Engineer: The target is a DUF4359 domain-containing protein from Edaphocola, possibly just one domain of it.

Target sequence: MKKWFAFLIIFILTGLTMWLTNPGQDKHEKAVAKAITEALSEEKVRLTEAGSLPPMLKELNEDMLDMMISPLVNQSVTREDYVVYSLTRLKLGAEDHRVGIGLFGKVFIAPQLKTTIKDNIQQYLK

Starting nanobody: QVQLQESGGGLVQAGGSLRLSCKASGITVSNYIMTWYRQAPGKERELVALITVNGGTRTVDSVKGRFTISRDNVQNTVYLEMNNLKPEDTAVYYCNARHILQQLNYWGQGTQVTVSS

Predicted starting complex, target first:
Amino acid sequence: MKKWFAFLIIFILTGLTMWLTNPGQDKHEKAVAKAITEALSEEKVRLTEAGSLPPMLKELNEDMLDMMISPLVNQSVTREDYVVYSLTRLKLGAEDHRVGIGLFGKVFIAPQLKTTIKDNIQQYLK
Amino acid sequence: QVQLQESGGGLVQAGGSLRLSCKASGITVSNYIMTWYRQAPGKERELVALITVNGGTRTVDSVKGRFTISRDNVQNTVYLEMNNLKPEDTAVYYCNARHILQQLNYWGQGTQVTVSS
């Protein structure tokens, strides 16, 4: 009987903590921007070494990439609120994709986002 | 509906100057990477200059110091100032707008620039 009381208290406190720490729009945007910037930087290095860097990406230096991603992400990210957690939606092309989850104050981005960016960048920017 | 309309092309003698304009409608130019390309007859289209969302600019080495890209956000227009023109600069010049995340890519119809010897 006493341990049921402790489990109930832990459950309620966990729920309250999840509710109070549910990440906001700003944290979702920052996490997406970081993931996209990392993917672009990694892919630019790979394409440079392969000798197949598209002209537009060749002309965009590191500082220009970093500065342009945040405004574009802010236009393209939507936070879906589920009270104690939240989902990250990103508009890529014509479709919205669920690319992450916000839980306990942190946003976790699916690794597939980086793969998608890397797979498409050369064709899109050539 | 999105339109990019180039203007300001024409015939000019070598050493002369032209200012190309790209007026956009249906988009806000500051949300896109705006680029000038050119294509000479029998050649592939080549990048000339770009301006990014945050206003950073780049020009290719062959026109560096002669061409300047700029943007007027109030008029929603991008410019290419071309100075000290050479016969090699003769081409159709195209304005391009790209949104990387939404994978939107818009082209103007082009404007002819002819530089006589």
């Amino acid at each position: 009987m006493k341990k049921w009381f402790a489990f109930l208290i832990i459950f309620i406190l966990t729920g309250l903590t999840m509710w109070l720490t549910n990440p906001g729009q700003d944290k979702h945007e920052k996490a997406v921007a970081k993931a996209i910037t990392e993917a672009l930087s990694e892919e630019k290095v790979r394409l440079t070494e392969a000798g197949s860097l598209p002209p537009m990406l060749k002309e965009l230096n590191e500082d220009m990439l970093d500065m342009m991603i945040s405004p574009l992400v802010n236009q393209s990210v939507t936070r879906e609120d589920y009270v104690v957690y939240s989902l990250t939606r990103l508009k890529l092309g014509a479709e919205d994709h669920r690319v992450g989850i916000g839980l306990f104050g942190k946003v976790f981005i699916a690794p597939q986002l980086k793969t998608t960016i890397k797979d498409n960048i050369q064709q899109y920017l050539k | 509906q999105v339109q990019l309309q180039e203007s300001g092309g024409g015939l000019v003698q070598a050493g002369g100057s032209l200012r190309l304009s790209c007026k956009a409608s249906g988009i806000t130019v500051s949300n896109y990477i705006m680029t000038w390309y050119r294509q000479a007859p029998g050649k592939e289209r080549e990048l000339v200059a770009l301006i990014t969302v945050n206003g950073g600019t780049r020009t290719v080495d062959s026109v560096k110091g002669r061409f300047t890209i700029s943007r007027d956000n109030v008029q929603n227009t991008v410019y290419l100032e071309m100075n000290n023109l050479k016969p090699e600069d003769t081409a159709v010049y195209y304005c391009n707008a790209r949104h990387i995340l939404q994978q939107l890519n818009y082209w103007g119809q082009g404007t002819q620039v002819t530089v006589s010897s």

Analyst: All structures and binding effects here are computed estimates that only experiments could confirm.

Engineer: Numbering sequentially along each chain, the binder's R98 in CDR3 touches target M56 and L125 and hydrogen-bonds to the backbone of Y124, L125 and K126. What would you expect from R98Y?

Analyst: Stronger binding, probably, so this becomes the working design. Y98 lies against target Y124 and hydrogen-bonds to the N120 backbone. The pose shifts: binder Y37 gains a hydrogen bond to target Y124, while binder R58 loses its salt bridge to target E59. The gain may reflect this whole rearrangement.

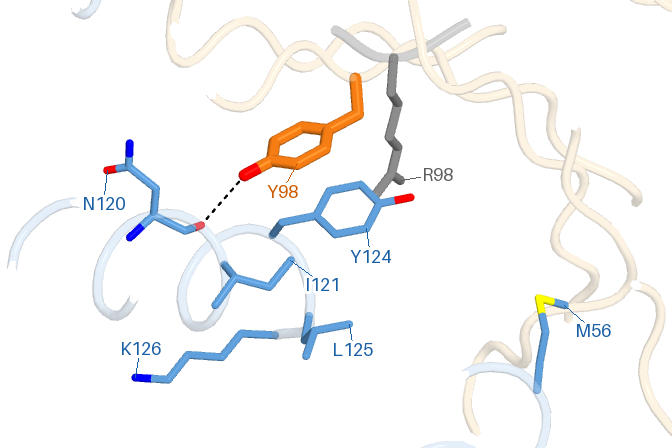
R98Y beside target M56, N120 and Y124, with the old side chain gray, the new one orange and target residues blue. The close-ups each come from a single predicted structure, whose polar contacts are dashed; the description keeps to bonds found in a majority of the models.

Engineer: Where does Y98I, replacing that ring and its hydrogen bond, stand against the working design?

Analyst: Far behind in predicted binding. I98 still touches target Y124, but the N120 bond goes, as do the hydrogen bonds from binder Y37 and N96 to Y124. Those combined losses may matter in this pose. We keep tyrosine.

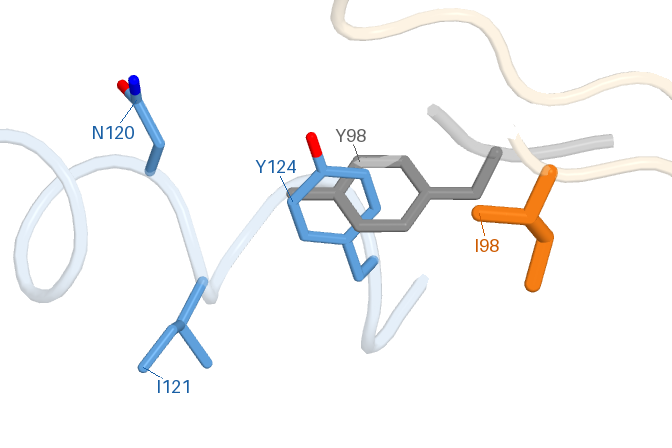
Y98I with target N120, I121 and Y124.

Engineer: The binder's R58 in CDR2 now rests on target M64. Any benefit from R58I?

Analyst: Yes, a predicted benefit, and we carry it forward. The pose shifts again, and I58 touches both target M64 and M67. With the salt bridge already gone, a hydrophobic side chain plausibly suits these methionines better than a charged one.

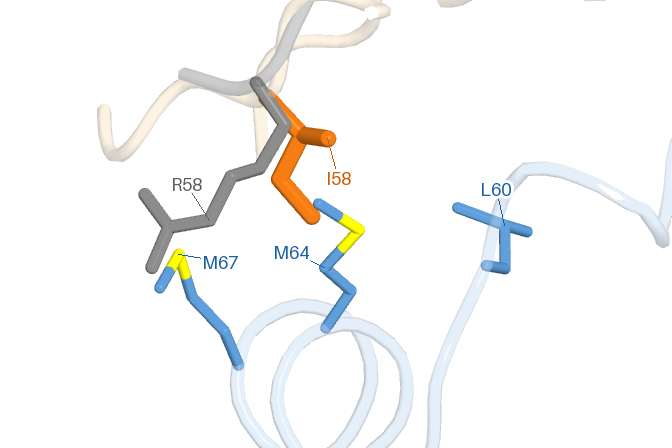
R58I near target L60, M64 and M67, with the old binder laid onto the new pose.

Engineer: The binder's I33 in CDR1 sits against target M68. Is I33F bad news for binding?

Analyst: Yes, the prediction is much worse, so we drop it. F33 still meets M68, but binder L50, I58 and L101 lose contact with target M68, M67 and L90, respectively. The larger ring may disturb the surrounding fit.

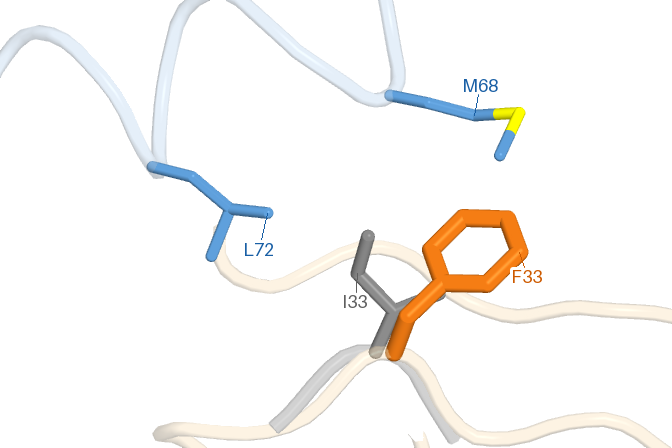
I33F with target M68 and L72.

Engineer: The binder keeps I33 on target M68, and its CDR3 H99 contacts target L72. Does I33T+H99N improve affinity?

Analyst: Yes, predicted affinity is better, and both edits join the working design. T33 keeps M68, while N99 only grazes L72. Binder L50 moves from target M68 to L60, and binder Y98 gains target I121. Smaller side chains may let the surfaces settle together, but neither edit can be credited alone.

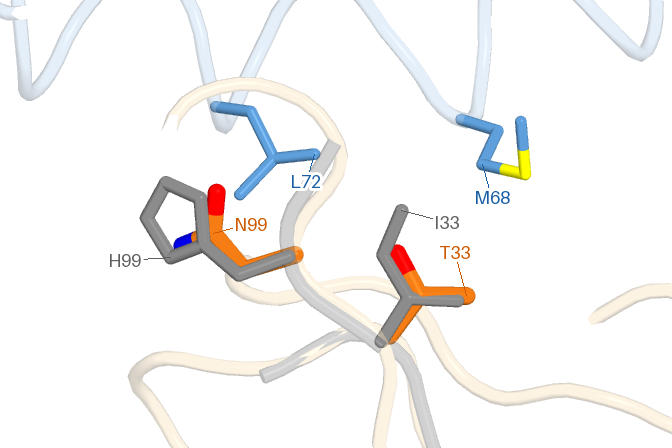
I33T+H99N with target M68 and L72.

Engineer: The binder's L50 in CDR2 touches target L60. Its CDR3 I100 touches target I121 and makes a backbone hydrogen bond to N120. What would you expect from L50Y+I100P?

Analyst: Much weaker binding, likely, so neither stays. Y50 reaches target M68 and hydrogen-bonds to the M64 backbone, while P100 contacts L72, losing I121 and N120. Proline has no backbone NH to donate, which could explain the lost bond, though either edit may be responsible for the decline.

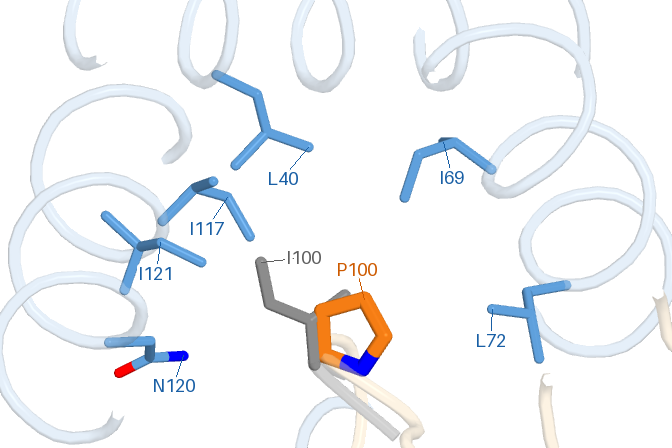
I100P with target L72, N120 and I121.

Engineer: The binder's Y98 now lies against target I121 and Y124. Where does the reversal Y98R stand?

Analyst: Level in the predictions, so Y98 stays. R98 touches target L125 and hydrogen-bonds to the Y124 and K126 backbone, perhaps offsetting binder I100's loss of target N120 and I121. Tyrosine's earlier advantage seems to depend on the surrounding design.

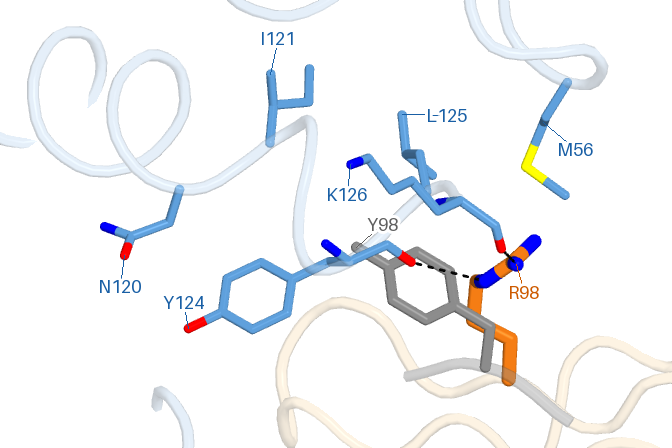
Y98R with target I121, Y124, L125 and K126.

Engineer: The binder's G56 in CDR2 just brushes target M67. Any benefit from G56S?

Analyst: No predicted benefit and no harm, so glycine stays. S56 makes fuller contact with M67, but a small polar group probably gains little against methionine.

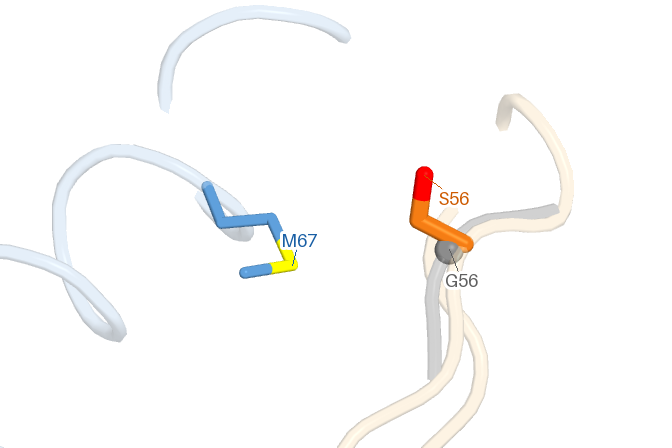
G56S with target M67.

Engineer: The binder's V53 in CDR2 covers target P71, L72 and Q75, and its Y98 touches target I121 and Y124. Is V53Y+Y98F bad news?

Analyst: Yes, predicted binding falls sharply, and we discard both. F98 keeps tyrosine's packing partners. Y53 retains P71 and Q75 but loses L72, and binder L50 and I58 lose target L60. A ring may fit poorly against this helix, though the pair doesn't isolate that.

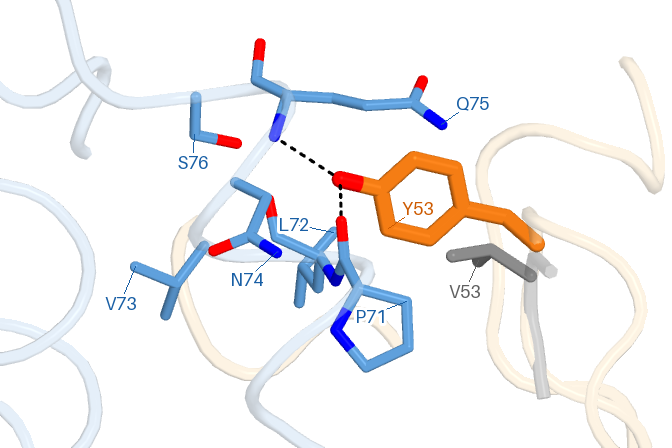
V53Y with target P71, L72 and Q75.

Engineer: The binder's L101 in CDR3 nestles among target L72, V73 and L92, with a backbone hydrogen bond to G93. With binder Y98 still on target I121 and Y124, does Y98L+L101Y improve affinity?

Analyst: No, predicted affinity is far poorer, so neither is kept. L98 moves to target M56. Y101 keeps the G93 bond, adds I36, I69, S76 and L90, and hydrogen-bonds to the I69 backbone. However, binder I100 loses target N120 and I121. The extra contacts might reflect crowding rather than a good fit.

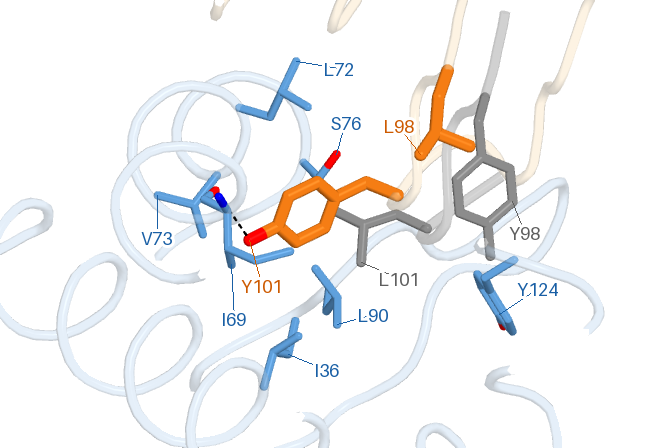
Y98L+L101Y with target I36, I69, L72, L90 and Y124.

Engineer: The binder's N31 in CDR1 hardly reaches target L72. What would you expect from N31Q?

Analyst: Roughly unchanged binding is expected, so N31 stays. The longer amide still only skims L72, suggesting this position is peripheral.

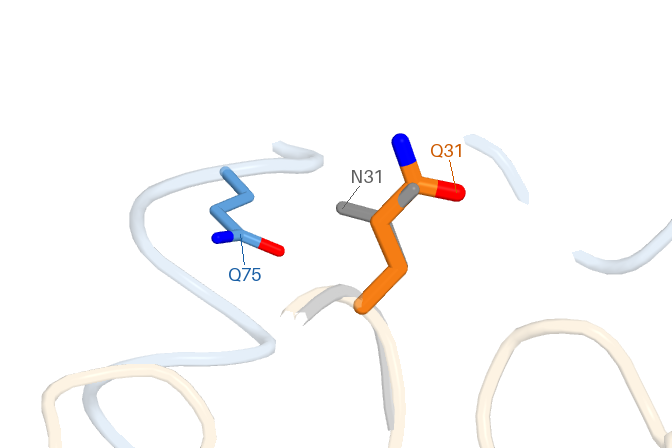
N31Q with target Q75.

Engineer: Again the binder has Y98 on target I121 and Y124, and L101 among target L72, V73 and L92. Where does Y98S+L101I stand?

Analyst: Level in predicted binding, leaving the working design unchanged. S98 scarcely meets Y124. I101 keeps L72, V73 and the G93 bond, trading L92 for L90. An aliphatic side chain of leucine's size seems acceptable in this hydrophobic pocket.

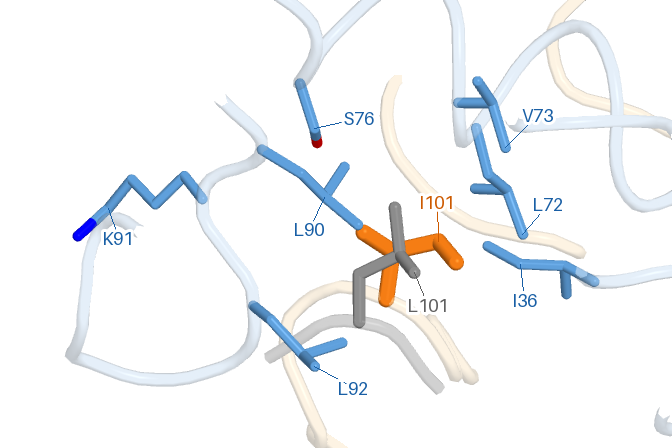
L101I with target L72, V73, L90 and L92.

Engineer: The binder's T52 in CDR2 lightly touches target M67, M68 and P71, and its N99 grazes target L72. Any benefit from T52Y+N99S?

Analyst: None. The pair is a large predicted liability and is dropped. No reliable bound arrangement emerges, so new contacts can't be read. Tyrosine might be too large so near the helix, but N99S could also contribute.

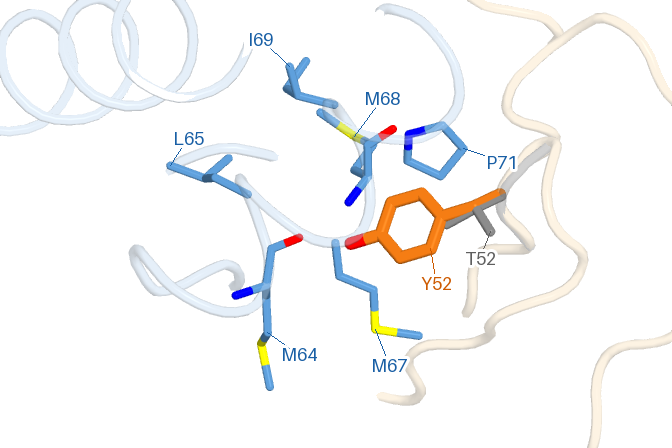
T52Y near target M67, M68 and P71, with the variant laid onto the earlier design's pose.

Engineer: Is Y98V, replacing the binder's ring on target I121 and Y124, bad news?

Analyst: Neither good nor bad, by prediction, so Y98 remains. V98 only brushes target M56 and Y124, and binder Y37 loses its hydrogen bond to Y124, which therefore seems dispensable here. The contacts don't explain why valine is tolerated when the similar isoleucine fared so badly in an earlier design.

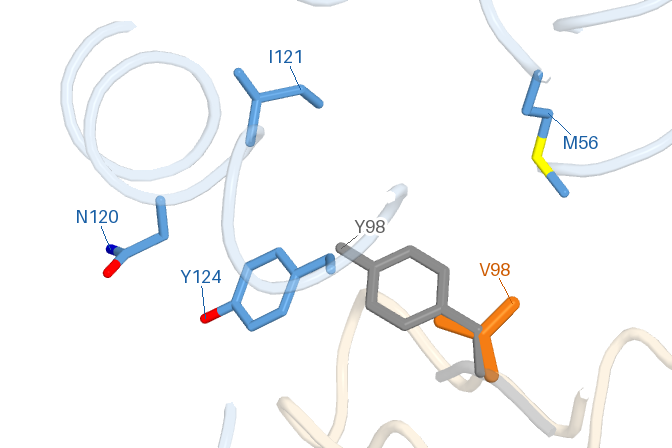
Y98V with target M56, I121 and Y124.

Engineer: The binder's N105 in CDR3 leans on target Y124. Does N105A improve affinity?

Analyst: No, predicted affinity is about equal, and we keep N105. Alanine still touches Y124, so the amide probably adds little.

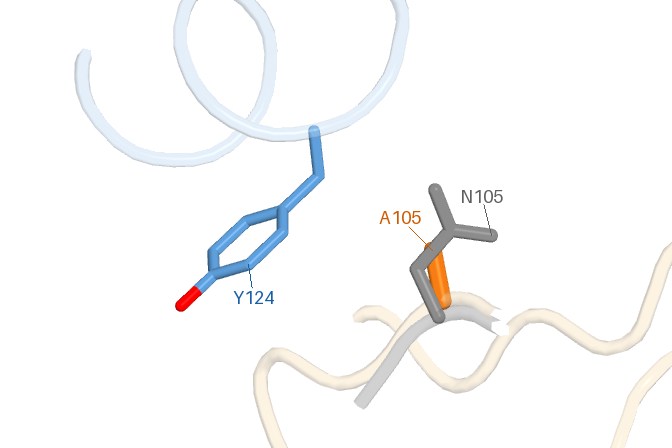
N105A with target Y124.

Engineer: What would you expect from L101W, where the binder's leucine sits among target L72, V73 and L92 and bonds to the G93 backbone?

Analyst: Much weaker binding, likely, and the complex can no longer be modelled with confidence. Tryptophan probably overfills the pocket, consistent with the tyrosine-containing candidate falling behind while the isoleucine-containing one holds level. Leucine stays.

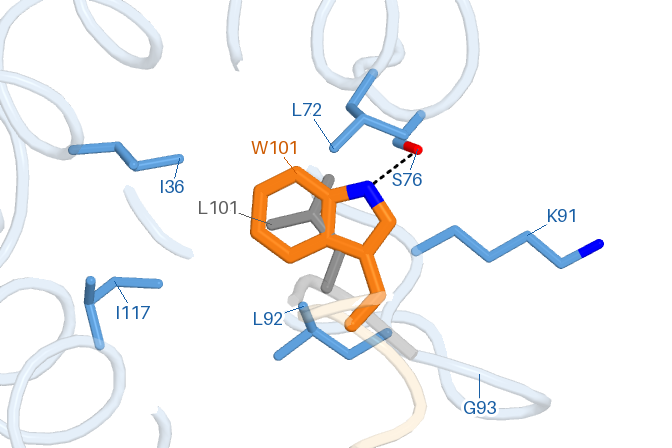
L101W with target I36, L72, L92 and G93.

Engineer: Where does Y98L alone stand, replacing the binder's ring against target I121 and Y124?

Analyst: Level in the predictions, so we retain tyrosine. L98 contacts target M56 and Y124, and binder N105 gains a hydrogen bond to the Y124 backbone. Since Y98L is tolerated alone, L101Y is the likely cause of that pair's large decline.

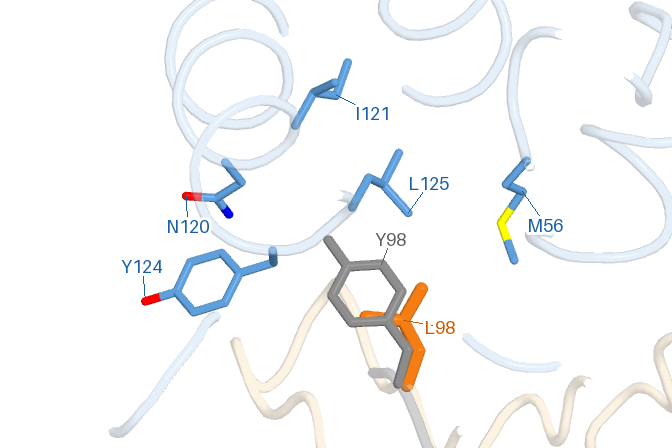
Y98L with target M56, I121 and Y124.

Engineer: The binder's T57 in CDR2 makes only glancing contact with target M67. Any benefit from T57P?

Analyst: Yes, a predicted benefit, and it joins the working design. P57 has no persistent target contact. Elsewhere, binder E44 takes over target P55 from binder Y37, which moves to target M56, and binder Q103 hydrogen-bonds to the target's N120 backbone. Proline may stiffen the backbone beside binder I58, but the contacts offer no direct explanation.

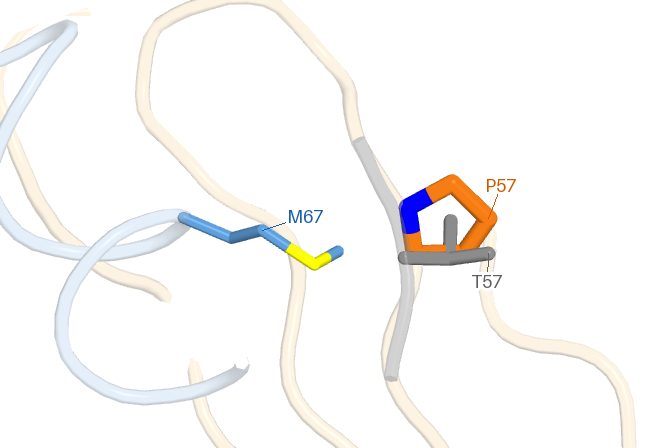
T57P with target M67.

Engineer: Which design is best overall?

Analyst: The one carrying I33T+T57P+R58I+R98Y+H99N. It is predicted to bind far better than the start, with a confidently modelled interface.

Final sequence: QVQLQESGGGLVQAGGSLRLSCKASGITVSNYTMTWYRQAPGKERELVALITVNGGPITVDSVKGRFTISRDNVQNTVYLEMNNLKPEDTAVYYCNAYNILQQLNYWGQGTQVTVSS

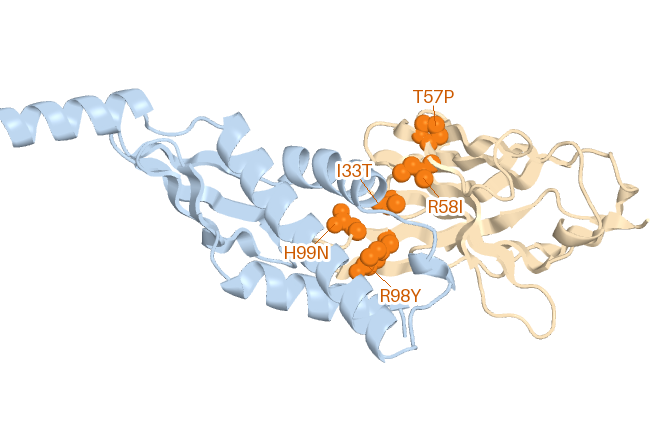
The whole final complex, with the target pale blue, the binder pale orange and side chains that differ from the start as orange spheres.

Engineer: What does this target want from a binder?

Analyst: The predictions favor modest hydrophobic side chains, supported by backbone hydrogen bonds. In CDR3, binder L101 fits among target L72, L90 and L92 and bonds to G93, while binder I100 meets target L40 and I121 and bonds to N120. Keep both aliphatic. Binder Y37, N96, Y98 and N105 gather around target Y124. Tyrosine is a good choice at binder position 98, although several replacements hold level in the later design.

In CDR2, the predictions favor isoleucine at 58 against target M64 and M67, with proline before it, and retaining L50 on target M68 and V53 on target P71, L72 and Q75. The smaller T33 and N99 are favored as a pair. In the framework, binder Y37, E44, L47 and V60 cover target M56, P55, L60 and E59, respectively.

Above all, avoid aromatic rings at binder positions 33 and 101. Rings at 50, 52 and 53 and proline at 100 are also suspect, though each appears only in a paired edit. Additional contacts alone don't ensure better predicted binding.